The target is a rhodanese domain-containing protein: MISSFFSKGAYNLDGYHFKNEFTKSSDAVLLDVRTKPEYAPGALPSAIYIDFLGSAFSLELAKLDKAKRYFLYCRSGKRSSSAVSEMRKLGVEAFNLVGGIGTWPK

The starting binder is a nanobody, numbered sequentially along its chain: QVQLVESGGGLVQAGGSLRLSCAASGSTSSIADMGWYRQAPGKQRDFLAVIFSTGITNYADSVKGRFTISRDNAKNTAYLQMNSLKVEDTAVYYCAAELFENRGKAYWGQGTQVTVSS

Here is the predicted structure of the unmutated complex.
């Protein structure tokens, strides 16, 4: 066994696939991992917030319900891609929005 | 526990097509996602395509438009249709699956060889 995890490439979804998978999931949580200044003017509907760069990030991850499916975004998709990798190592199902918040379908 | 067996590999001319199959056995009702990866000699294993339990698919940029993943849940089988094959597609192709109750871990097949000749 070369790896015990799927490559995170499999879980980097474009906007339409990301939104579709989120919408079809009954236990889905949309997770904004941007900084406070970035999400203060507005976030995607129903999103909860955990700042990937914040000192409490690991503590907040530990509080998450591991039975749910998490759909992460940030500004460009880089921070959220890293966050997805950390969550999946903990056995938490997570997906990344490629290209960040601007790629979410209107 | 799940066992995966790939089939359908072989020799094909550039520009040609092949269809790979991945048959799952064991605790197949637990299968959530199925995917295809490949590994050329001396290279790392590369992601190609995934199909989620919802039917949604995702592809690596290098194969988008040429490869199509599908699944038949009644047969617990995933397929990879490969069109417009190139010499650089030569590799061992691996099927992978992730189970609902064991998130973040993958089960792998033993692989099937695909060789594309010019």
């Amino acid at each position: 066994m070369i790896s015990s995890f799927f490559s995170k490439g499999a879980y980097n979804l474009d906007g339409y696939h990301f939104k579709n998978e989120f919408t079809k999931s009954s236990d889905a949580v949309l997770l904004d991992v941007r900084t406070k200044p970035e999400y203060a003017p507005g976030a995607l509907p129903s999103a909860i917030y955990i700042d990937f760069l914040g000192s409490a990030f690991s503590l907040e991850l530990a509080k998450l319900d591991k039975a749910k499916r998490y759909f992460l975004y940030c500004r460009s998709g880089k921070r959220s891609s890293s966050a997805v990798s950390e969550m999946r190592k903990l056995g938490v199902e997570a997906f990344n929005l490629v290209g960040g918040i601007g790629t979410w379908p209107k | 526990q799940v066992q995966l067996v790939e089939s359908g590999g072989g020799l094909v001319q550039a520009g040609g097509s092949l269809r790979l199959s991945c048959a799952a056995s064991g605790s197949t009702s637990s299968i959530a996602d199925m995917g295809w990866y490949r590994q050329a000699p001396g290279k790392q294993r590369d992601f190609l395509a995934v199909i989620f339990s919802t039917g949604i698919t995702n592809y690596a940029d290098s194969v988008k438009g040429r490869f199509t993943i599908s699944r038949d849940n009644a047969k617990n089988t995933a397929y990879l249709q490969m069109n417009s094959l190139k010499v650089e597609d030569t590799a061992v192709y691996y099927c992978a699956a992730e189970l609902f109750e064991n998130r973040g871990k993958a089960y792998w097949g033993q692989g099937t060889q695909v060789t594309v000749s010019s």

All structures and changes in binding described here are computed predictions, not measurements.

## E98H/R103P

In the binder's CDR3 loop, E98 lies against target F6, hydrogen-bonds to Y11 and forms a salt bridge with R88. Binder R103 touches target G91 and pairs with E93. What does E98H/R103P do?

The modelled interaction gets much weaker, and the starting design remains the parent sequence. No reliable pose emerges. Losing both salt bridges at once may be the cause, but neither substitution can be blamed alone.

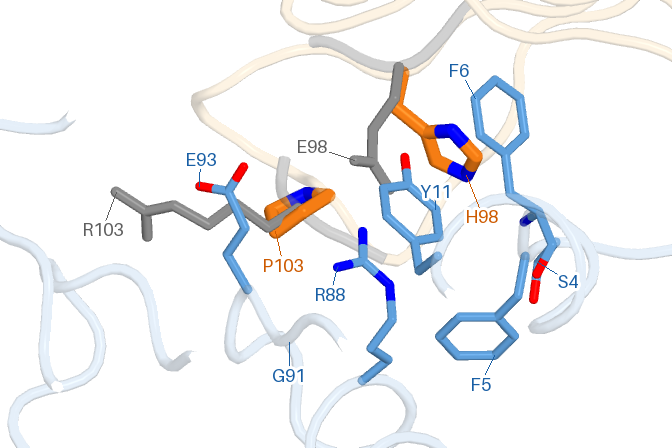
E98H/R103P overlaid on the parent pose near target Y11, R88 and E93, with old side chains gray, new ones orange and target residues blue. These views use one predicted model apiece and draw its polar contacts as dashes; the description keeps to bonds found in a majority of the models.

## D33Y

Binder D33, in CDR1, hydrogen-bonds to target Y11 but sits near the like charge of target E93. Does D33Y help?

It is predicted to weaken binding greatly and is dropped. The mutant cannot be placed with confidence. Tyrosine removes the charge, but its ring is probably too bulky here.

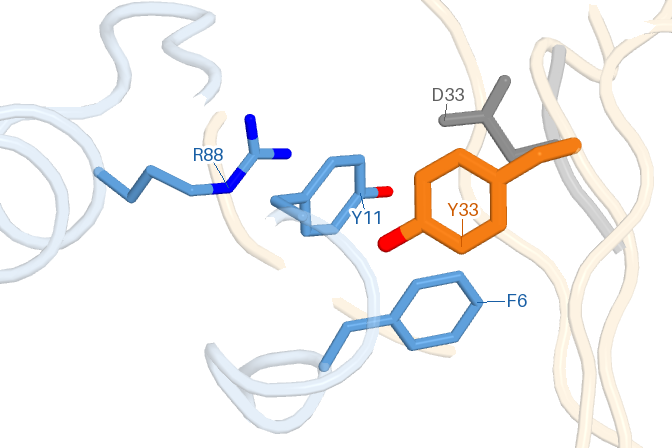
D33Y overlaid on the parent pose near target F6, Y11 and R88.

## I56T/R103P

In CDR2, I56 rests on target E21 and K24, while binder R103 meets target G91 and E93. How does I56T/R103P fare?

The modelled interaction gets stronger, and this mutant becomes the parent sequence. T56 touches target H17 and hydrogen-bonds to E21, while P103 lies across target G91, V92 and E93. Binder T54 gains a backbone hydrogen bond to target K24. These gains appear to outweigh losing the salt bridge and some contacts with target F6 and S7, though each substitution's share is unknown.

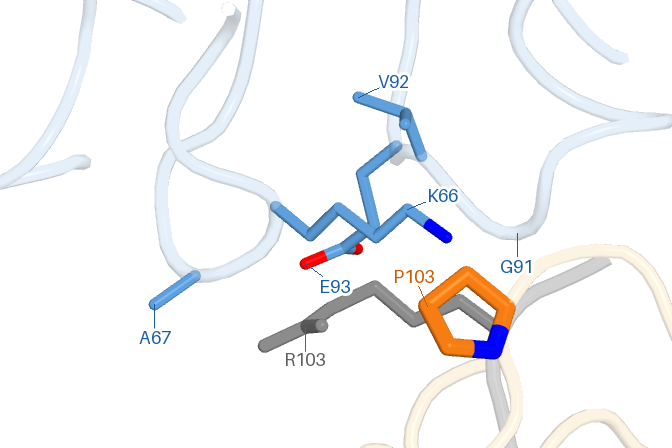
R103P beside target G91, V92 and E93.

## F100R

F100, in CDR3, has no lasting contact with the target. Can F100R make a difference?

It is predicted to strengthen binding and joins the parent sequence. R100 only grazes target E93, but binder D33 and A96 now touch target F6, and binder Y37 regains a hydrogen bond to the target's S7 backbone. A positive charge near E93 may help, although so faint a contact explains little.

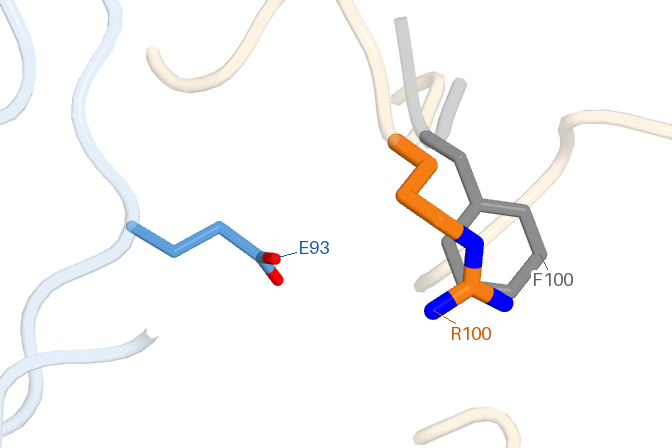
F100R near target E93.

## F52L/Y107F

The ring of CDR2 residue F52 sits among target Y11, L13, E21 and F95, and CDR3 residue Y107 touches target I2. What follows from F52L/Y107F?

Predicted binding weakens sharply, so the parent sequence stays. There is no trustworthy pose to inspect. Leucine may fill the largely hydrophobic site less well than a broad ring, though this pair does not isolate it.

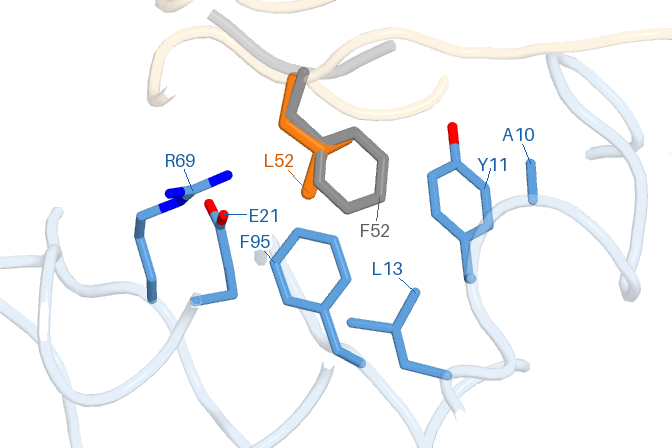
F52L among target Y11, L13, E21 and F95.

## N58F

In CDR2, N58 hydrogen-bonds to the target backbone at G9, A10 and N12 and leans on L13. Is N58F a useful trade?

The modelled interaction becomes far weaker, and N58 is retained. The mutant finds no convincing pose, probably because a phenyl ring cannot replace the hydrogen bonds of an amide, which both donates and accepts them.

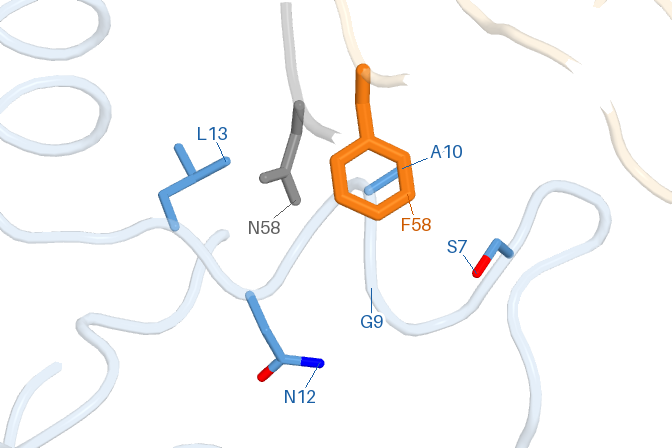
N58F beside target G9, A10, N12 and L13.

## G104W

G104, in CDR3, only brushes target S4, F5 and R88. What happens when G104W adds a large ring?

The substitution is predicted to weaken binding and is not kept. W104 does reach target S4 and K89, but like charges now approach each other: binder D33 and target E93, and binder R100 and target R69. That repulsion, or the loss of glycine's flexibility, may cost more than the packing returns.

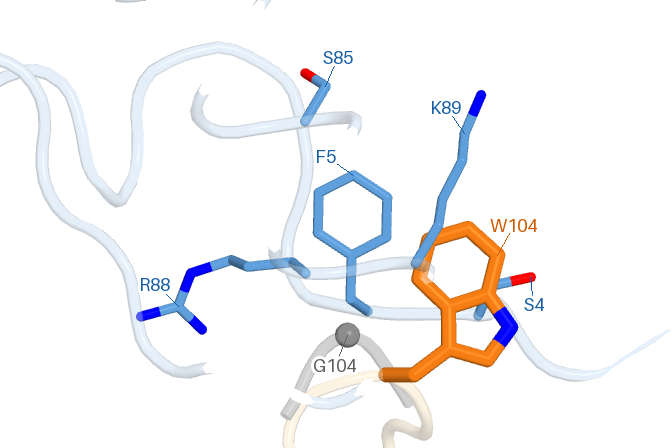
G104W near target S4, F5, R88 and K89.

## F52L/T56I

Binder F52 contacts target Y11, L13, E21 and F95, while binder T56 touches target H17 and hydrogen-bonds to E21. Where does F52L/T56I lead?

It leads to a much weaker modelled interaction and is discarded. The pose is uncertain, but isoleucine cannot supply threonine's side-chain hydrogen bond. Both mutants containing F52L have fared badly, which suggests that the ring matters without proving it.

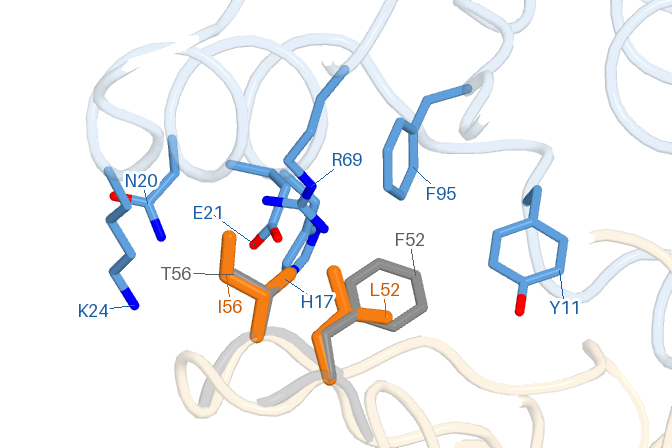
F52L/T56I overlaid on the parent pose near target Y11, H17, E21 and F95.

## G35Y

G35, in CDR1, makes only glancing contact with target F6. How does binding respond to G35Y?

It is predicted to weaken greatly, and glycine stays. No dependable pose is found. The likely reason is that this position, between binder D33 and Y37, has little room for a side chain.

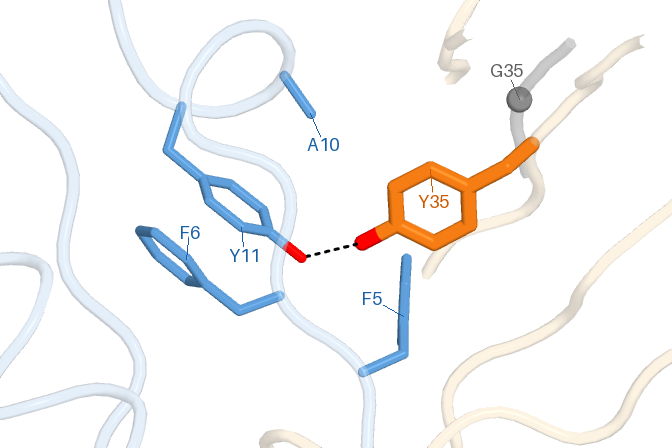
G35Y near target F5, F6, A10 and Y11.

## G35S/P103L

Binder G35 skims target F6, and binder P103 covers target G91, V92 and E93. What comes of G35S/P103L?

The modelled interaction gets far weaker, and neither substitution is kept. S35 makes no stable contact, and L103 holds target G91 and E93 but misses V92. Binder D33 and Y37 lose target F6, and Y37 also loses its bond to the target's S7 backbone. Crowding at 35, loss of proline's rigidity, or both could be responsible.

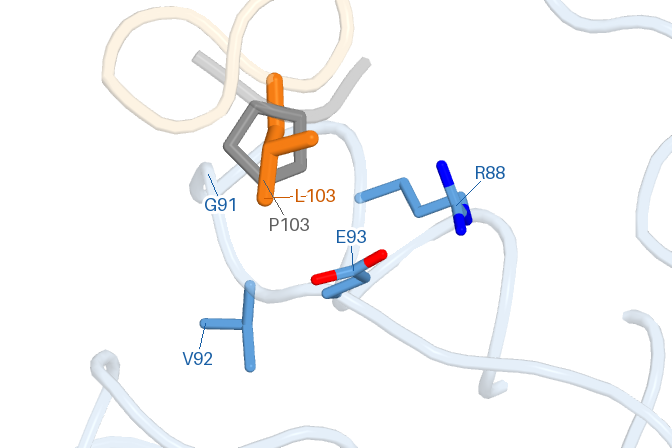
P103L beside target G91, V92 and E93.

## R100K/Y107F

In CDR3, R100 just reaches target E93, and Y107 rests against target I2. Does R100K/Y107F change anything?

Predicted binding is about the same, and the parent sequence stands. Neither new residue touches the target consistently, and binder Y37 loses its bond to the target's S7 backbone, so these contacts seem dispensable. The tolerance of Y107F here also adds to the suspicion on F52L.

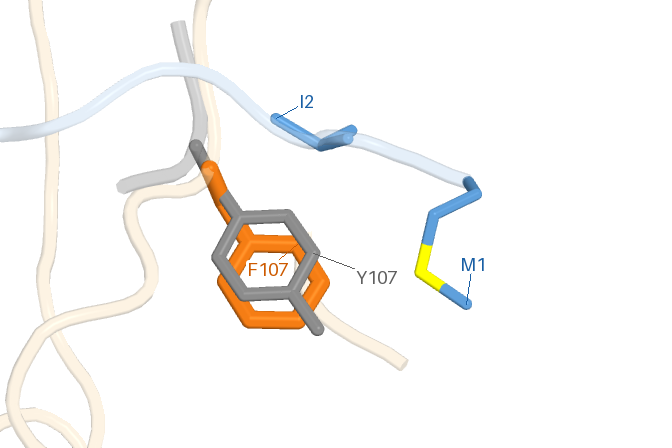
Y107F near target M1 and I2.

## N58V

Binder N58 bonds to the backbone of target G9, A10 and N12, next to L13. Would the compact, hydrophobic side chain of N58V suit this site?

Binding is predicted to be much weaker, and the mutant is set aside. V58 hardly reaches target G9, A10 and L13, the hydrogen bonds are gone, and binder D33 loses target F6. Since a small and a large nonpolar residue both fail, the missing amide is a likelier cause than size.

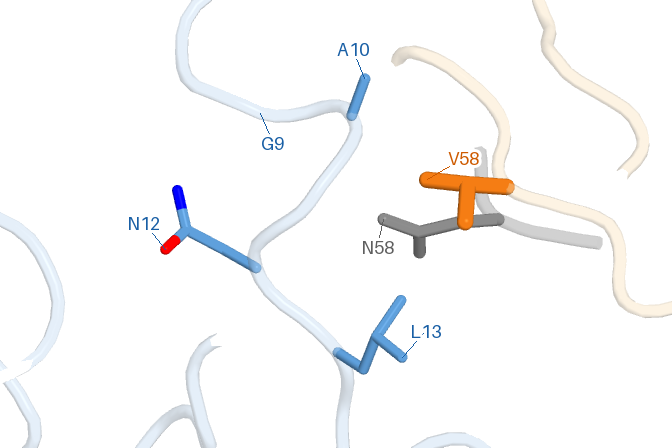
N58V beside target G9, A10, N12 and L13.

## G35A/R100W

Binder G35 and R100 make only faint contacts, with target F6 and E93 respectively. What is the effect of G35A/R100W?

The pair greatly weakens the modelled interaction and is dropped. Without a credible pose, the cause is unclear. Every mutant with a side chain at 35 has suffered, so even a methyl group may be too much, but W100 could also contribute.

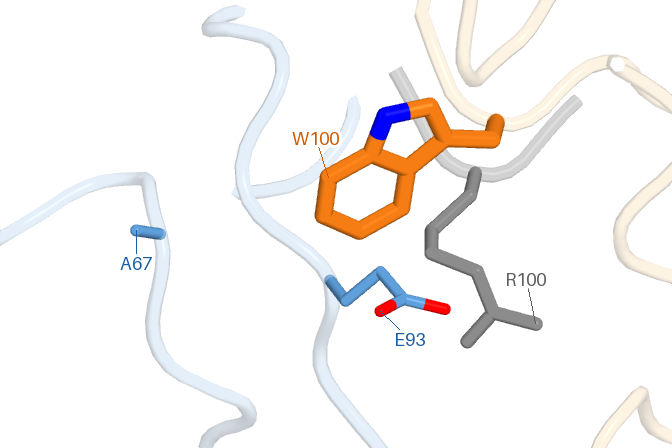
R100W near target A67 and E93.

## D33W

In the parent sequence, D33 touches target F6 and Y11 and hydrogen-bonds to the latter. How does D33W fare among these aromatic neighbors?

The modelled interaction gets much weaker, so D33 remains. W33 still hydrogen-bonds to target Y11 and touches A10 and Y11, but the binder shifts. Although its T56 gains a bond to target N20, its Y37 and A96 leave target F6, and its N58 loses the bond to target A10. As with tyrosine, bulk seems to be the problem.

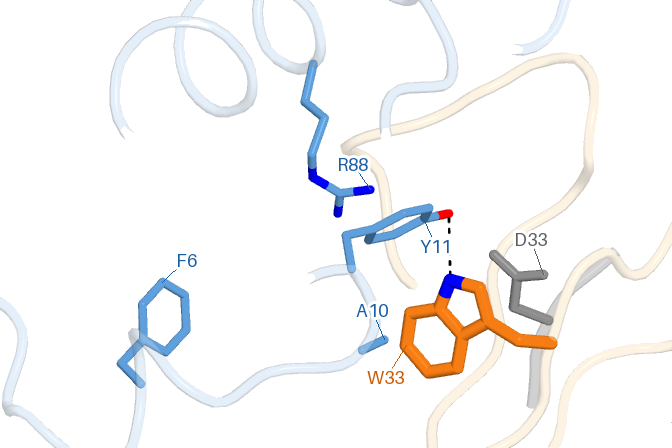
D33W among target F6, A10, Y11 and R88.

## T56R/N58Y

Binder T56 engages target H17 and E21, while binder N58 holds the target backbone at G9, A10 and N12. What does T56R/N58Y bring?

It is predicted to weaken binding severely and goes no further. No pose is well supported. Arginine could in principle pair with target E21, but the other substitutions at 58 suggest that losing asparagine is enough to explain the result, leaving R56 hard to judge.

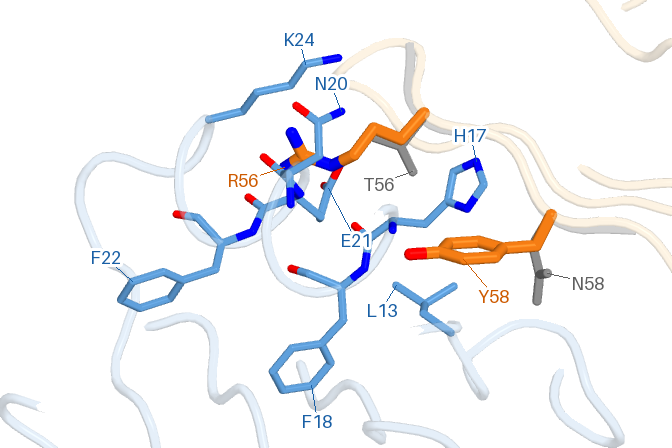
T56R/N58Y overlaid on the parent pose near target L13, H17, N20 and E21.

## T54H

T54, in CDR2, nestles against target E21 and K24, with a hydrogen bond to E21 and a backbone hydrogen bond to K24. Can T54H do the same job?

The predicted interaction is far weaker, and threonine is kept. The mutant's placement is unresolved. Histidine can form hydrogen bonds, but its larger ring probably cannot match the geometry of threonine's hydroxyl.

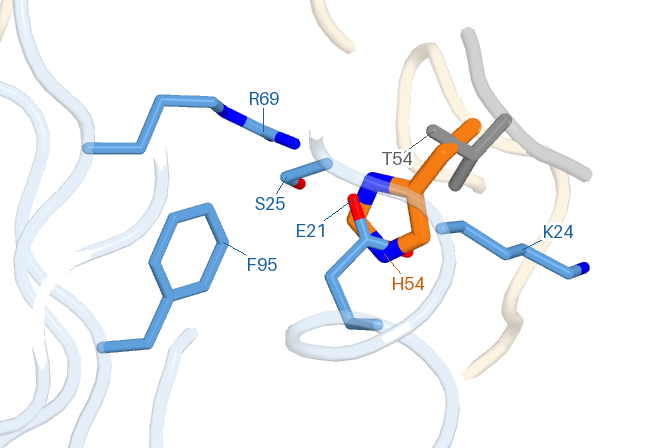
T54H overlaid on the parent pose near target E21, K24 and R69.

## T56N/E98H

Binder T56 touches target H17 and bonds to E21. Binder E98 contacts target F6, hydrogen-bonds to Y11 and pairs with R88. Which way does T56N/E98H go?

The modelled interaction gets stronger, and both substitutions are carried forward. N56 keeps threonine's contacts and adds hydrogen bonds to target N20 and the H17 backbone. H98 retains only the bond to target Y11, while binder G104 gains a backbone-to-backbone bond with target R88. Other contacts with target F6 and S7 are lost. The richer network at 56 plausibly offsets the missing salt bridge, though the two effects cannot be separated.

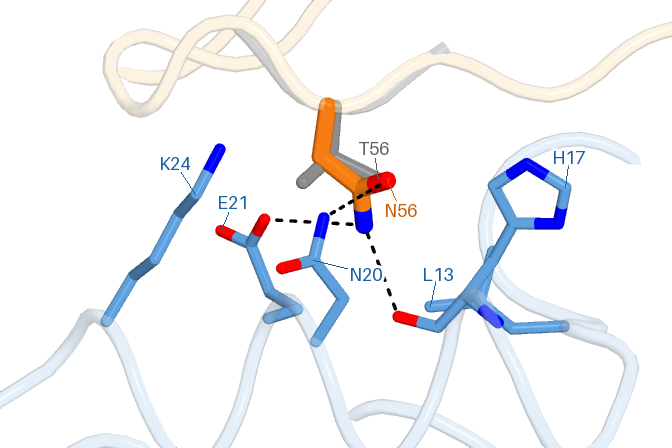
T56N beside target H17, N20 and E21.

## What the predictions favor

The best design carries I56N/E98H/F100R/R103P and is predicted to bind far more strongly than the start. It includes E98H/R103P, which fares badly in the starting sequence, so a substitution's effect can depend on the rest of the binder.

Its sequence is: QVQLVESGGGLVQAGGSLRLSCAASGSTSSIADMGWYRQAPGKQRDFLAVIFSTGNTNYADSVKGRFTISRDNAKNTAYLQMNSLKVEDTAVYYCAAHLRENPGKAYWGQGTQVTVSS

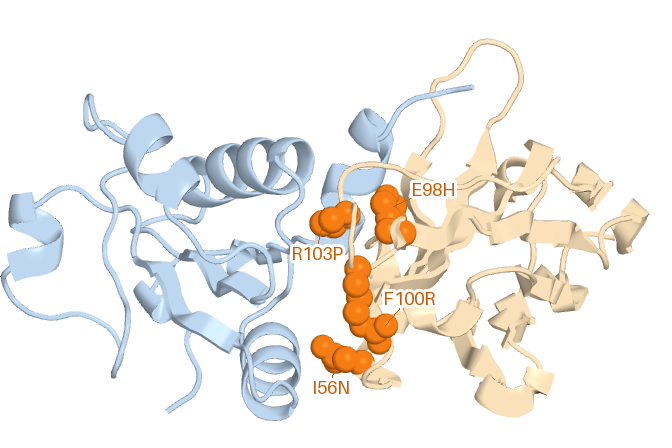
The whole final complex, with the target pale blue, the binder pale orange and the side chains that differ from the start as orange spheres.

The predictions favor a closely fitted CDR2. It has asparagine at 58 for the target backbone at G9, A10 and N12, threonine at 54 for target E21, and probably phenylalanine at 52 for target Y11, L13 and F95. A small polar residue appears best at 56, facing target H17, N20 and E21.

In CDR3, the favored combination has a hydrogen-bond partner for target Y11 at 98, a positive charge at 100, proline at 103 against target G91 to E93, and glycine at 104. Framework residues Y37, R45, F47 and W108 contact the target's N-terminal stretch, but their preferences are untested.

The predictions argue against large rings at binder positions 33, 54 and 104, against replacing N58, and probably against any side chain at 35. Here, compact residues with well-placed hydrogen bonds tend to do better than added bulk.